The starting design is an antibody Fv modelled against a bacterial protein of the nuclear transport factor 2 family, with both of its chains touching the target. No experimental measurements are involved, so every structure and binding effect here is a computed prediction.

Target sequence: MIENDADEIGRFMADDWTIVGSDGSIGDKATFLGLVRSETLTHDVMESGDFNVRVYGDSAVVTSHGVSGGKYQGQPFREVERVSCVFVRQGGEWKCVLTHLSRIATSAPPNS

Starting design: VH: EVQLVESGGGLVQPGGSLRLSCAASGYTFTSGYINWVRQAPGKGLEWVGDIYPKDGETNYNQNFKDRFTISRDKSKNTAYLQMNSLRAEDTAVYYCARFGLDRRTDEYKAYWGQGTLVTVSS VL: DIQMTQSPSSLSASVGDRVTITCRASESLSHLGINLLNWFQQKPGKAPKLLIYSASTLQSGVPSRFSGSGSGTDFTLTISSLQPEDFATYYCHQNLKPPQAFGQGTKVEIK

Folding the sequences together gives this model.
């Protein structure tokens, strides 16, 4: 999905969702969606693959390979990351409660 | 080009009400927040609150939550600041502002209106 | 809520002086590799003007004598050689999360 749609992104997140960035920062759902809504953080590339899903009752751990790109406070970025997500079943739906990013080393600085 | 124009300021008695307007143009109105920021004479900038025009969700500085309401009309590309139970301390220039990526220039920008003066005096 | 504290509240300086203004946030403004801290300049009777975003990135058209530094909770605006048009009030601003906040301002005046 390459549209900057905060409503669609938020539908998959639990209310207490957090994200751990590759720099070690921790953000909550309100902060992350606020940055998307303000167009402080925008995306023009969001791709994922290499999914590994492990289910433990009403919880699941998903790891994947992610590529994202766009603008963050006007600065272009392009990241290749190992992504871990924890999902729990809430009201019959799977909601993400945690996203953890780990940057896969690349040779190019994000500058486009 | 992005433009924000405030209107509706004026003289009002303590206890009165006033509604300010922020007319927006030059971008997709539902993209990004409209912020209200005020500045009392000789004082610093004070964030009042914001609204996300797509769904009308608002955030407020807690100092104003009970007396001020932010709304919008998407058909008019306009945000509003409704101020009730006004006090002398509410005398200020009120700005609307947009902070974020300007898709026209592909650069982070801050757009402010010219401000509208509200004077609360007996 | 994030509190923003600027220092000094005012200063007097001469044309050509180096000026340093500091800003401290009550919690880190670093999020996913970016510091969500802006610097604004305001002249009397005018709306604020963005000088620096992301703590250190200069807005287009802003003279290179302005620079920003710092990360996390502590930030600095520097004017390397003060010019007559730089006499104004300067504000730091966090836009990481609501409620947004400005510092109290620093008024830079002619000595």

Heavy- and light-chain residues carry the prefixes H: and L:, and target residues have none. Numbering runs sequentially along each chain and follows no antibody scheme.

The heavy chain covers the end of a target helix and the neighboring loops. H:G32 makes a backbone hydrogen bond with R37, while H:D55 and H:E57 form salt bridges with that arginine. In CDR-H3, H:R98 and H:R103 pair with E39, and H:D106 pairs with K71. The light chain lays CDR-L1 across D23, S25, T31, F32, L35 and Y72, and both chains meet around Q73. Each trial is compared with the baseline, the best design up to that point.

Trial 1 makes the swap L:N95S in CDR-L3, and predicted binding is essentially unchanged. The asparagine only grazes L35, T40 and Q73, and the shorter serine stays in marginal contact with L35 and Q73. There appears to be little here to gain or lose, and the starting design remains the baseline.

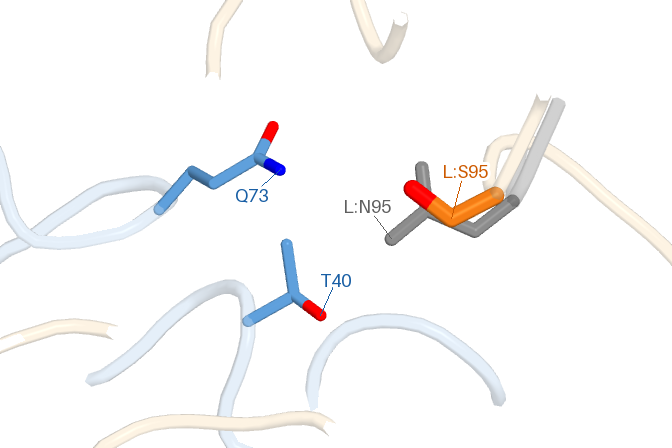
The L:N95S swap near T40 and Q73, with the old side chain in gray, the new one in orange and target residues in blue. These views use one predicted model apiece and draw its polar contacts as dashes; a bond that most other predictions lack is treated as absent in the text.

In trial 2, L:L36Q in CDR-L1 has no clear effect on predicted binding. The leucine rests against L35 and Y72, whereas the glutamine hydrogen-bonds to Y72 and Q73. Nearby, L:H31 gains contact with G27 and L:L32 loses contact with Y72. The new polar bonds seem only to repay the lost nonpolar contact, so the leucine stays.

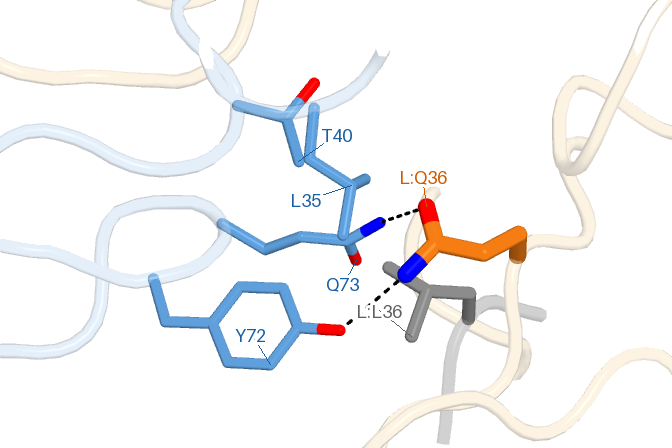
L:L36Q with target residues L35, T40, Y72 and Q73.

Trial 3 tests H:Y108W in CDR-H3, which is predicted to boost binding. Both rings lie against Q73. With tryptophan present, L:L36 also reaches Q73, although L:S54 loses its hydrogen bond to that residue. The broader indole may enclose the glutamine more snugly, but the contacts change too little to establish this. The swap enters the baseline.

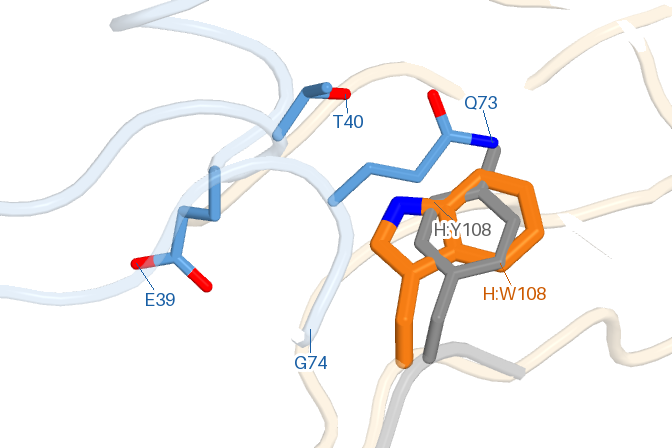
H:Y108W shown with E39, T40, Q73 and G74.

Trial 4 combines H:G32A + L:S54R, and the variant is predicted to bind far worse. In the baseline, H:G32 of CDR-H1 bonds backbone to backbone with R37, and L:S54 of CDR-L2 just brushes Q73 and Q75. The variant cannot be placed reliably on the target, so its contacts are unknown. A methyl group could disturb the close backbone approach, or arginine could be too long for the space beside Q73. The trial cannot separate these possibilities, and neither swap is kept.

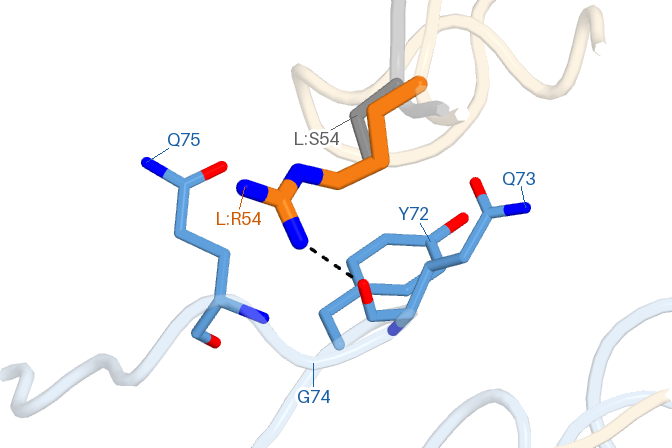
L:S54R beside Y72, Q73, G74 and Q75.

With H:S31Q + H:W108S, trial 5 is predicted to diminish binding sharply. Beforehand, H:S31 in CDR-H1 hydrogen-bonds to E39 and H:W108 covers Q73. Afterward, the model gives no dependable binding arrangement. Removing the large ring is a plausible cause in light of trial 3, though the glutamine may share responsibility. The baseline stands.

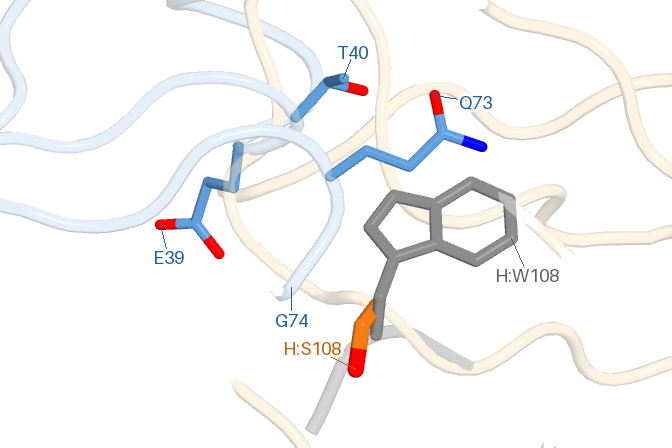
H:W108S near E39, T40, Q73 and G74, with the variant laid onto the earlier design's pose.

Trial 6 introduces H:D106G in CDR-H3 and leaves predicted binding about level. Glycine gives up the aspartate's salt bridge and side-chain contact with K71 but preserves the backbone hydrogen bond to it. Elsewhere, L:S30 gains a hydrogen bond to D23, and H:L101 loses its backbone bond with E39. The salt bridge appears dispensable, perhaps because water competes for both charges. The swap is not adopted.

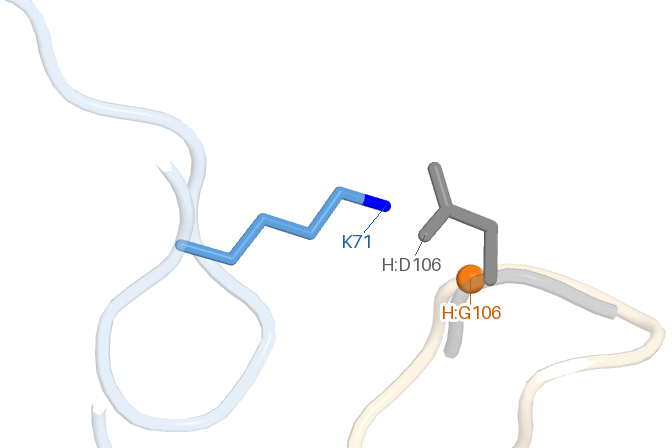
H:D106G next to K71.

In trial 7, the framework swap L:Y53S gives a design that is predicted to bind better. Serine still touches Q73, as the tyrosine does, and H:W108 gains a hydrogen bond to T40. Against this, H:L101 loses its backbone bond with E39 and its contact with T42, and L:L36 slips away from Q73. One reading is that removing a bulky ring eases crowding around Q73 and lets the tryptophan settle. This design becomes the baseline.

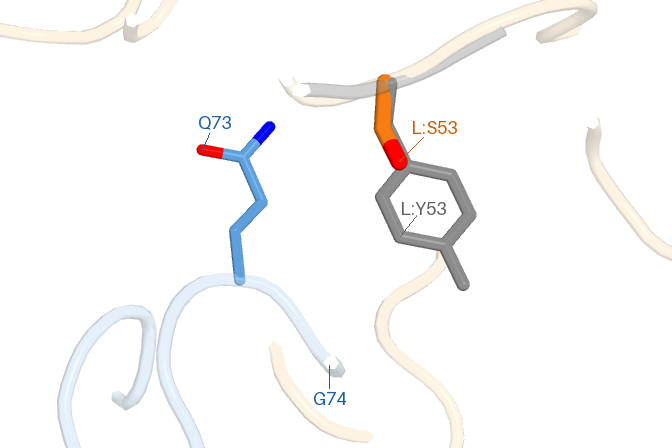
L:Y53S with Q73 and G74.

Trial 8 pairs H:S31R + L:H31F, which together are predicted to boost binding. The arginine lies along E39 in place of the serine's hydrogen bond, bringing a complementary charge without forming a salt bridge. In CDR-L1, the phenylalanine gives up the histidine's side-chain hydrogen bond to Y72 but keeps the backbone one. It retains T31 and L35 and extends to I19, I26, G27 and F32. A nonpolar ring should suit this largely hydrophobic patch between strand and helix, although neither swap is tested alone. Both are carried forward.

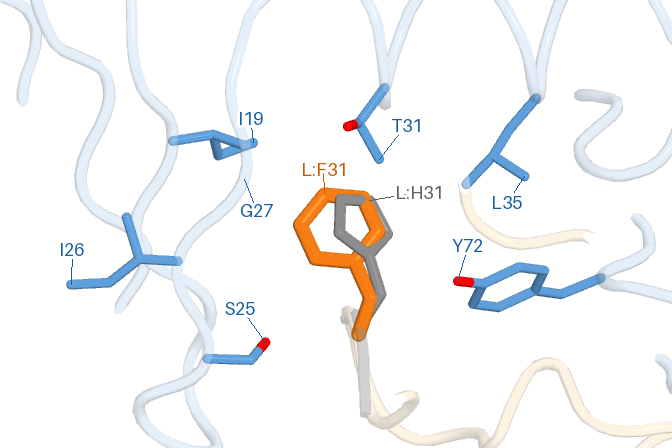
L:H31F among I19, S25, I26, G27, T31, L35 and Y72.

Next, trial 9 applies H:Y33L + L:I34L, and the result is predicted to bind better. H:L33 in CDR-H1 meets R37 and S38, just as the tyrosine does. L:L34 in CDR-L1 takes over the isoleucine's place against Y72, and L:S54 gains contact with Q73. A subtly better fit is possible, but these contacts neither explain the gain nor assign it to one swap. The pair joins the baseline.

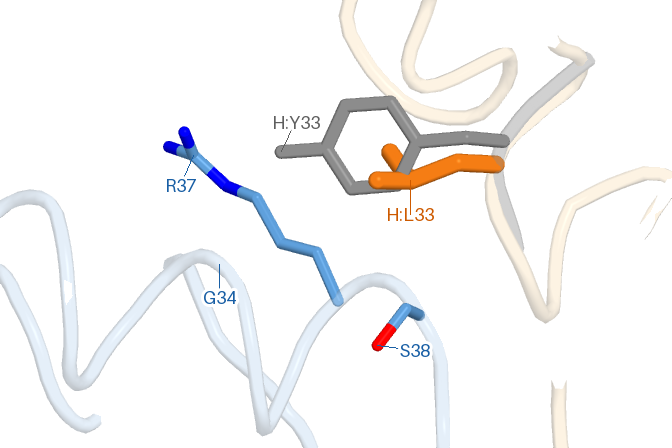
H:Y33L beside G34, R37 and S38.

Trial 10, H:D106G + L:G33S, produces no appreciable change in predicted binding. The K71 salt bridge disappears, as does the contact between L:S54 and Q73. However, H:G106 still bonds to K71 through its backbone, and L:S33 in CDR-L1 keeps the backbone bond to D23. Main-chain bonds can survive a change of side chain, which may explain the tolerance. Neither swap is retained.

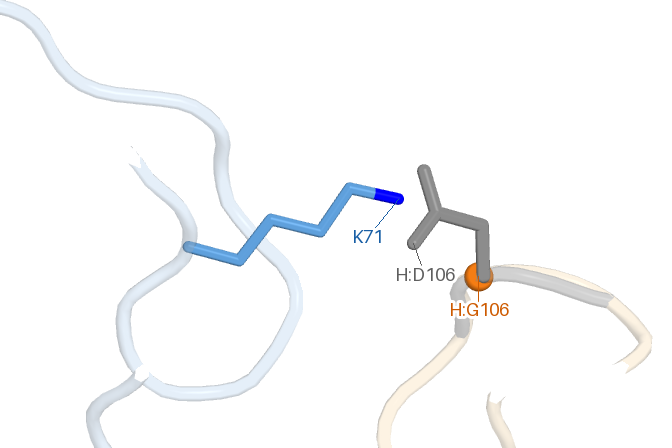
H:D106G and target residue K71.

For L:S53Q in trial 11, predicted binding stays about the same. The glutamine replaces the serine's simple contact with a hydrogen bond to the Q73 backbone. H:D55 gains contact with D7 and L:P98 with A30, while L:S54 leaves Q73 and L:T57 loses its hydrogen bond to Q75. These changes seem to cancel. The position evidently has room for a longer, flexible polar side chain, but serine stays.

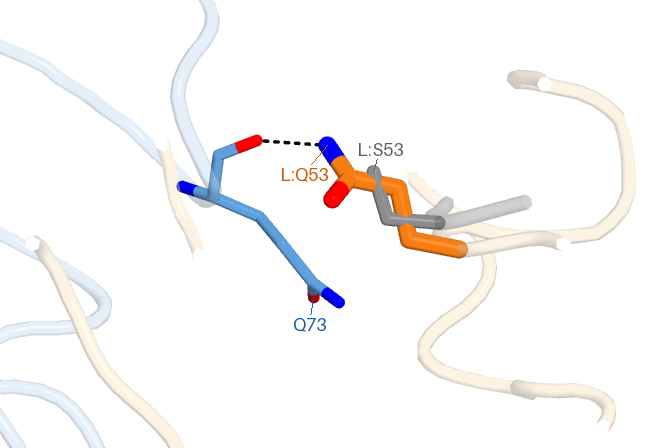
L:S53Q alongside Q73.

Trial 12 makes L:F31Y + L:L96Y and is predicted to bind much worse. L:Y31 keeps G27, T31, L35 and the backbone bond to Y72, but no longer reaches I19, I26 or F32. L:Y96 in CDR-L3 touches T31 as the leucine does, and L:S54 loses contact with Q73. The added hydroxyl on L:Y31 may keep the ring out of the hydrophobic patch, though extra bulk at L:96 could also contribute. Both swaps are dropped.

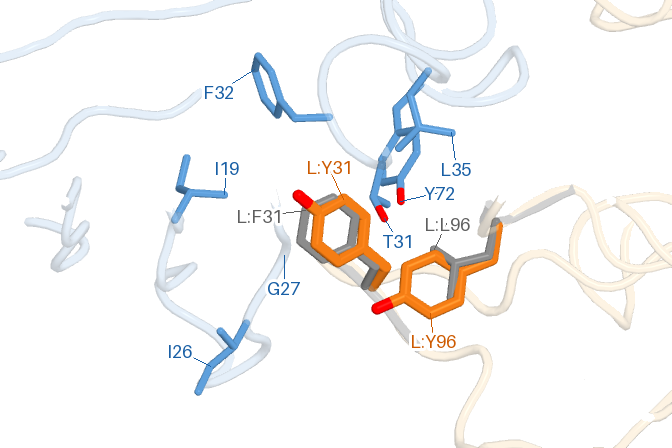
L:F31Y + L:L96Y with I19, I26, G27, T31, F32, L35 and Y72.

Trial 13 takes L:G33S alone, with a neutral effect on predicted binding. The backbone bond to D23 persists, and L:S54 again loses contact with Q73. As in trial 10, a small side chain seems to fit here without adding anything. The baseline keeps its glycine.

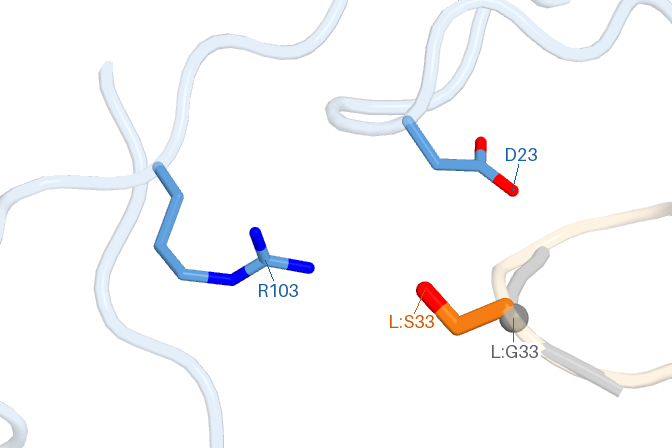
L:G33S with target residues D23 and R103.

In trial 14, H:R31E + L:L36F is predicted to diminish binding substantially. The glutamate puts a negative charge close to E39, where the arginine offers a positive one. The phenylalanine spreads beyond the leucine's contact with Y72 to L35, T40 and Q73. Meanwhile, H:W108 loses its hydrogen bond to T40, and H:L101 loses both its contact with E39 and the backbone bond it has regained in the baseline. Charge repulsion and crowding could each disturb this loop, and their effects cannot be separated. The pair is set aside.

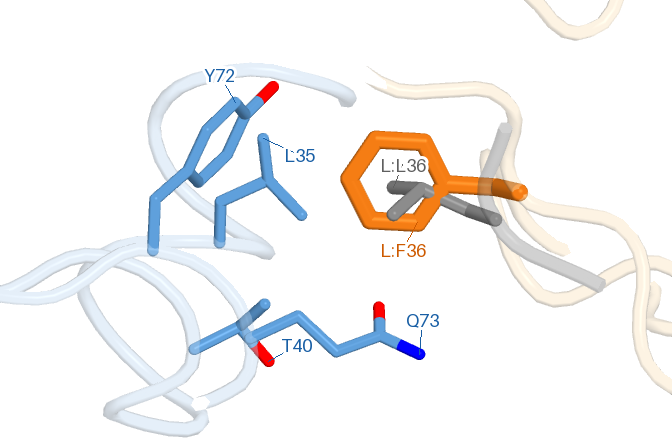
L:L36F among L35, T40, Y72 and Q73.

Trial 15 returns to H:D106G alone on the current baseline, and predicted binding holds roughly steady. Once more the salt bridge with K71 is lost while the backbone bond survives, supporting the inference that the charge matters little. The aspartate is kept.

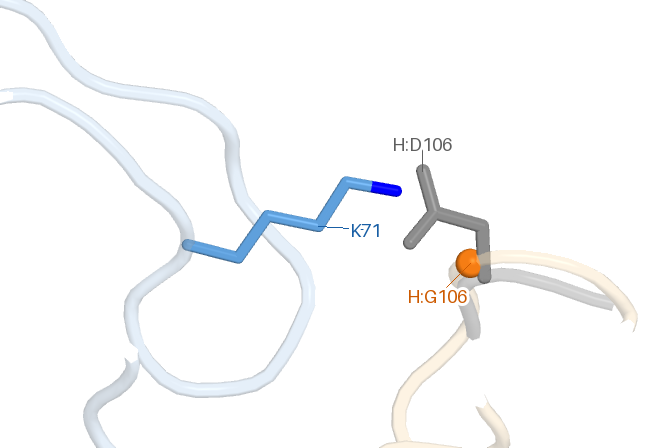
The H:D106G swap at K71.

The best design overall is the one from trial 9, which carries H:S31R + H:Y33L + H:Y108W + L:H31F + L:I34L + L:Y53S. It is predicted to bind far better than the starting design, and its interface is modelled with confidence.

Final design: VH: EVQLVESGGGLVQPGGSLRLSCAASGYTFTRGLINWVRQAPGKGLEWVGDIYPKDGETNYNQNFKDRFTISRDKSKNTAYLQMNSLRAEDTAVYYCARFGLDRRTDEWKAYWGQGTLVTVSS VL: DIQMTQSPSSLSASVGDRVTITCRASESLSFLGLNLLNWFQQKPGKAPKLLISSASTLQSGVPSRFSGSGSGTDFTLTISSLQPEDFATYYCHQNLKPPQAFGQGTKVEIK

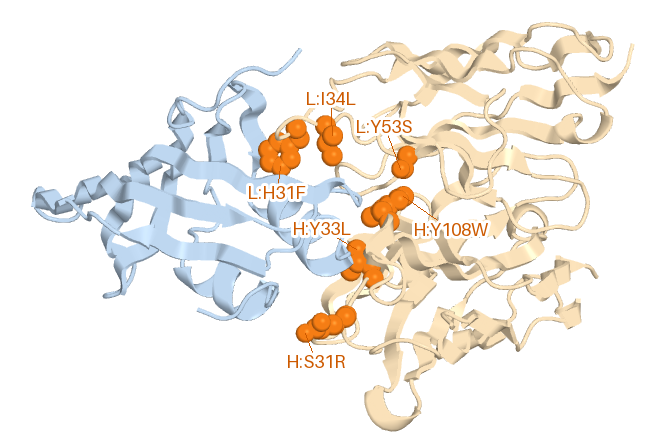
The whole final complex, with the target in pale blue, the binder in pale orange and side chains that differ from the start as orange spheres.

On this target, the predictions favor a nonpolar ring at L:31, seated against I19, I26, F32 and L35, and a tryptophan at H:108 against T40 and Q73. Near Q73, they favor serine over tyrosine at L:53, with glutamine doing about as well as serine. The best design presents leucines to Y72 at L:32, L:34 and L:36, and another to R37 and S38 at H:33. It surrounds E39 with positive charge from H:R31, H:R98 and H:R103, and uses backbone bonds from H:G32, H:L101 and CDR-L1. The side chains at H:106, L:33 and L:95 appear less important, and added hydrogen bonds do not by themselves improve predicted binding.

The predictions argue against an acid beside E39, a hydroxyl on the ring at L:31 and a small residue at H:108. They also counsel caution with alanine at H:32, glutamine at H:31, arginine at L:54 and aromatic rings at L:36 or L:96. Each of these warnings comes from a paired swap, so the individual blame remains an inference.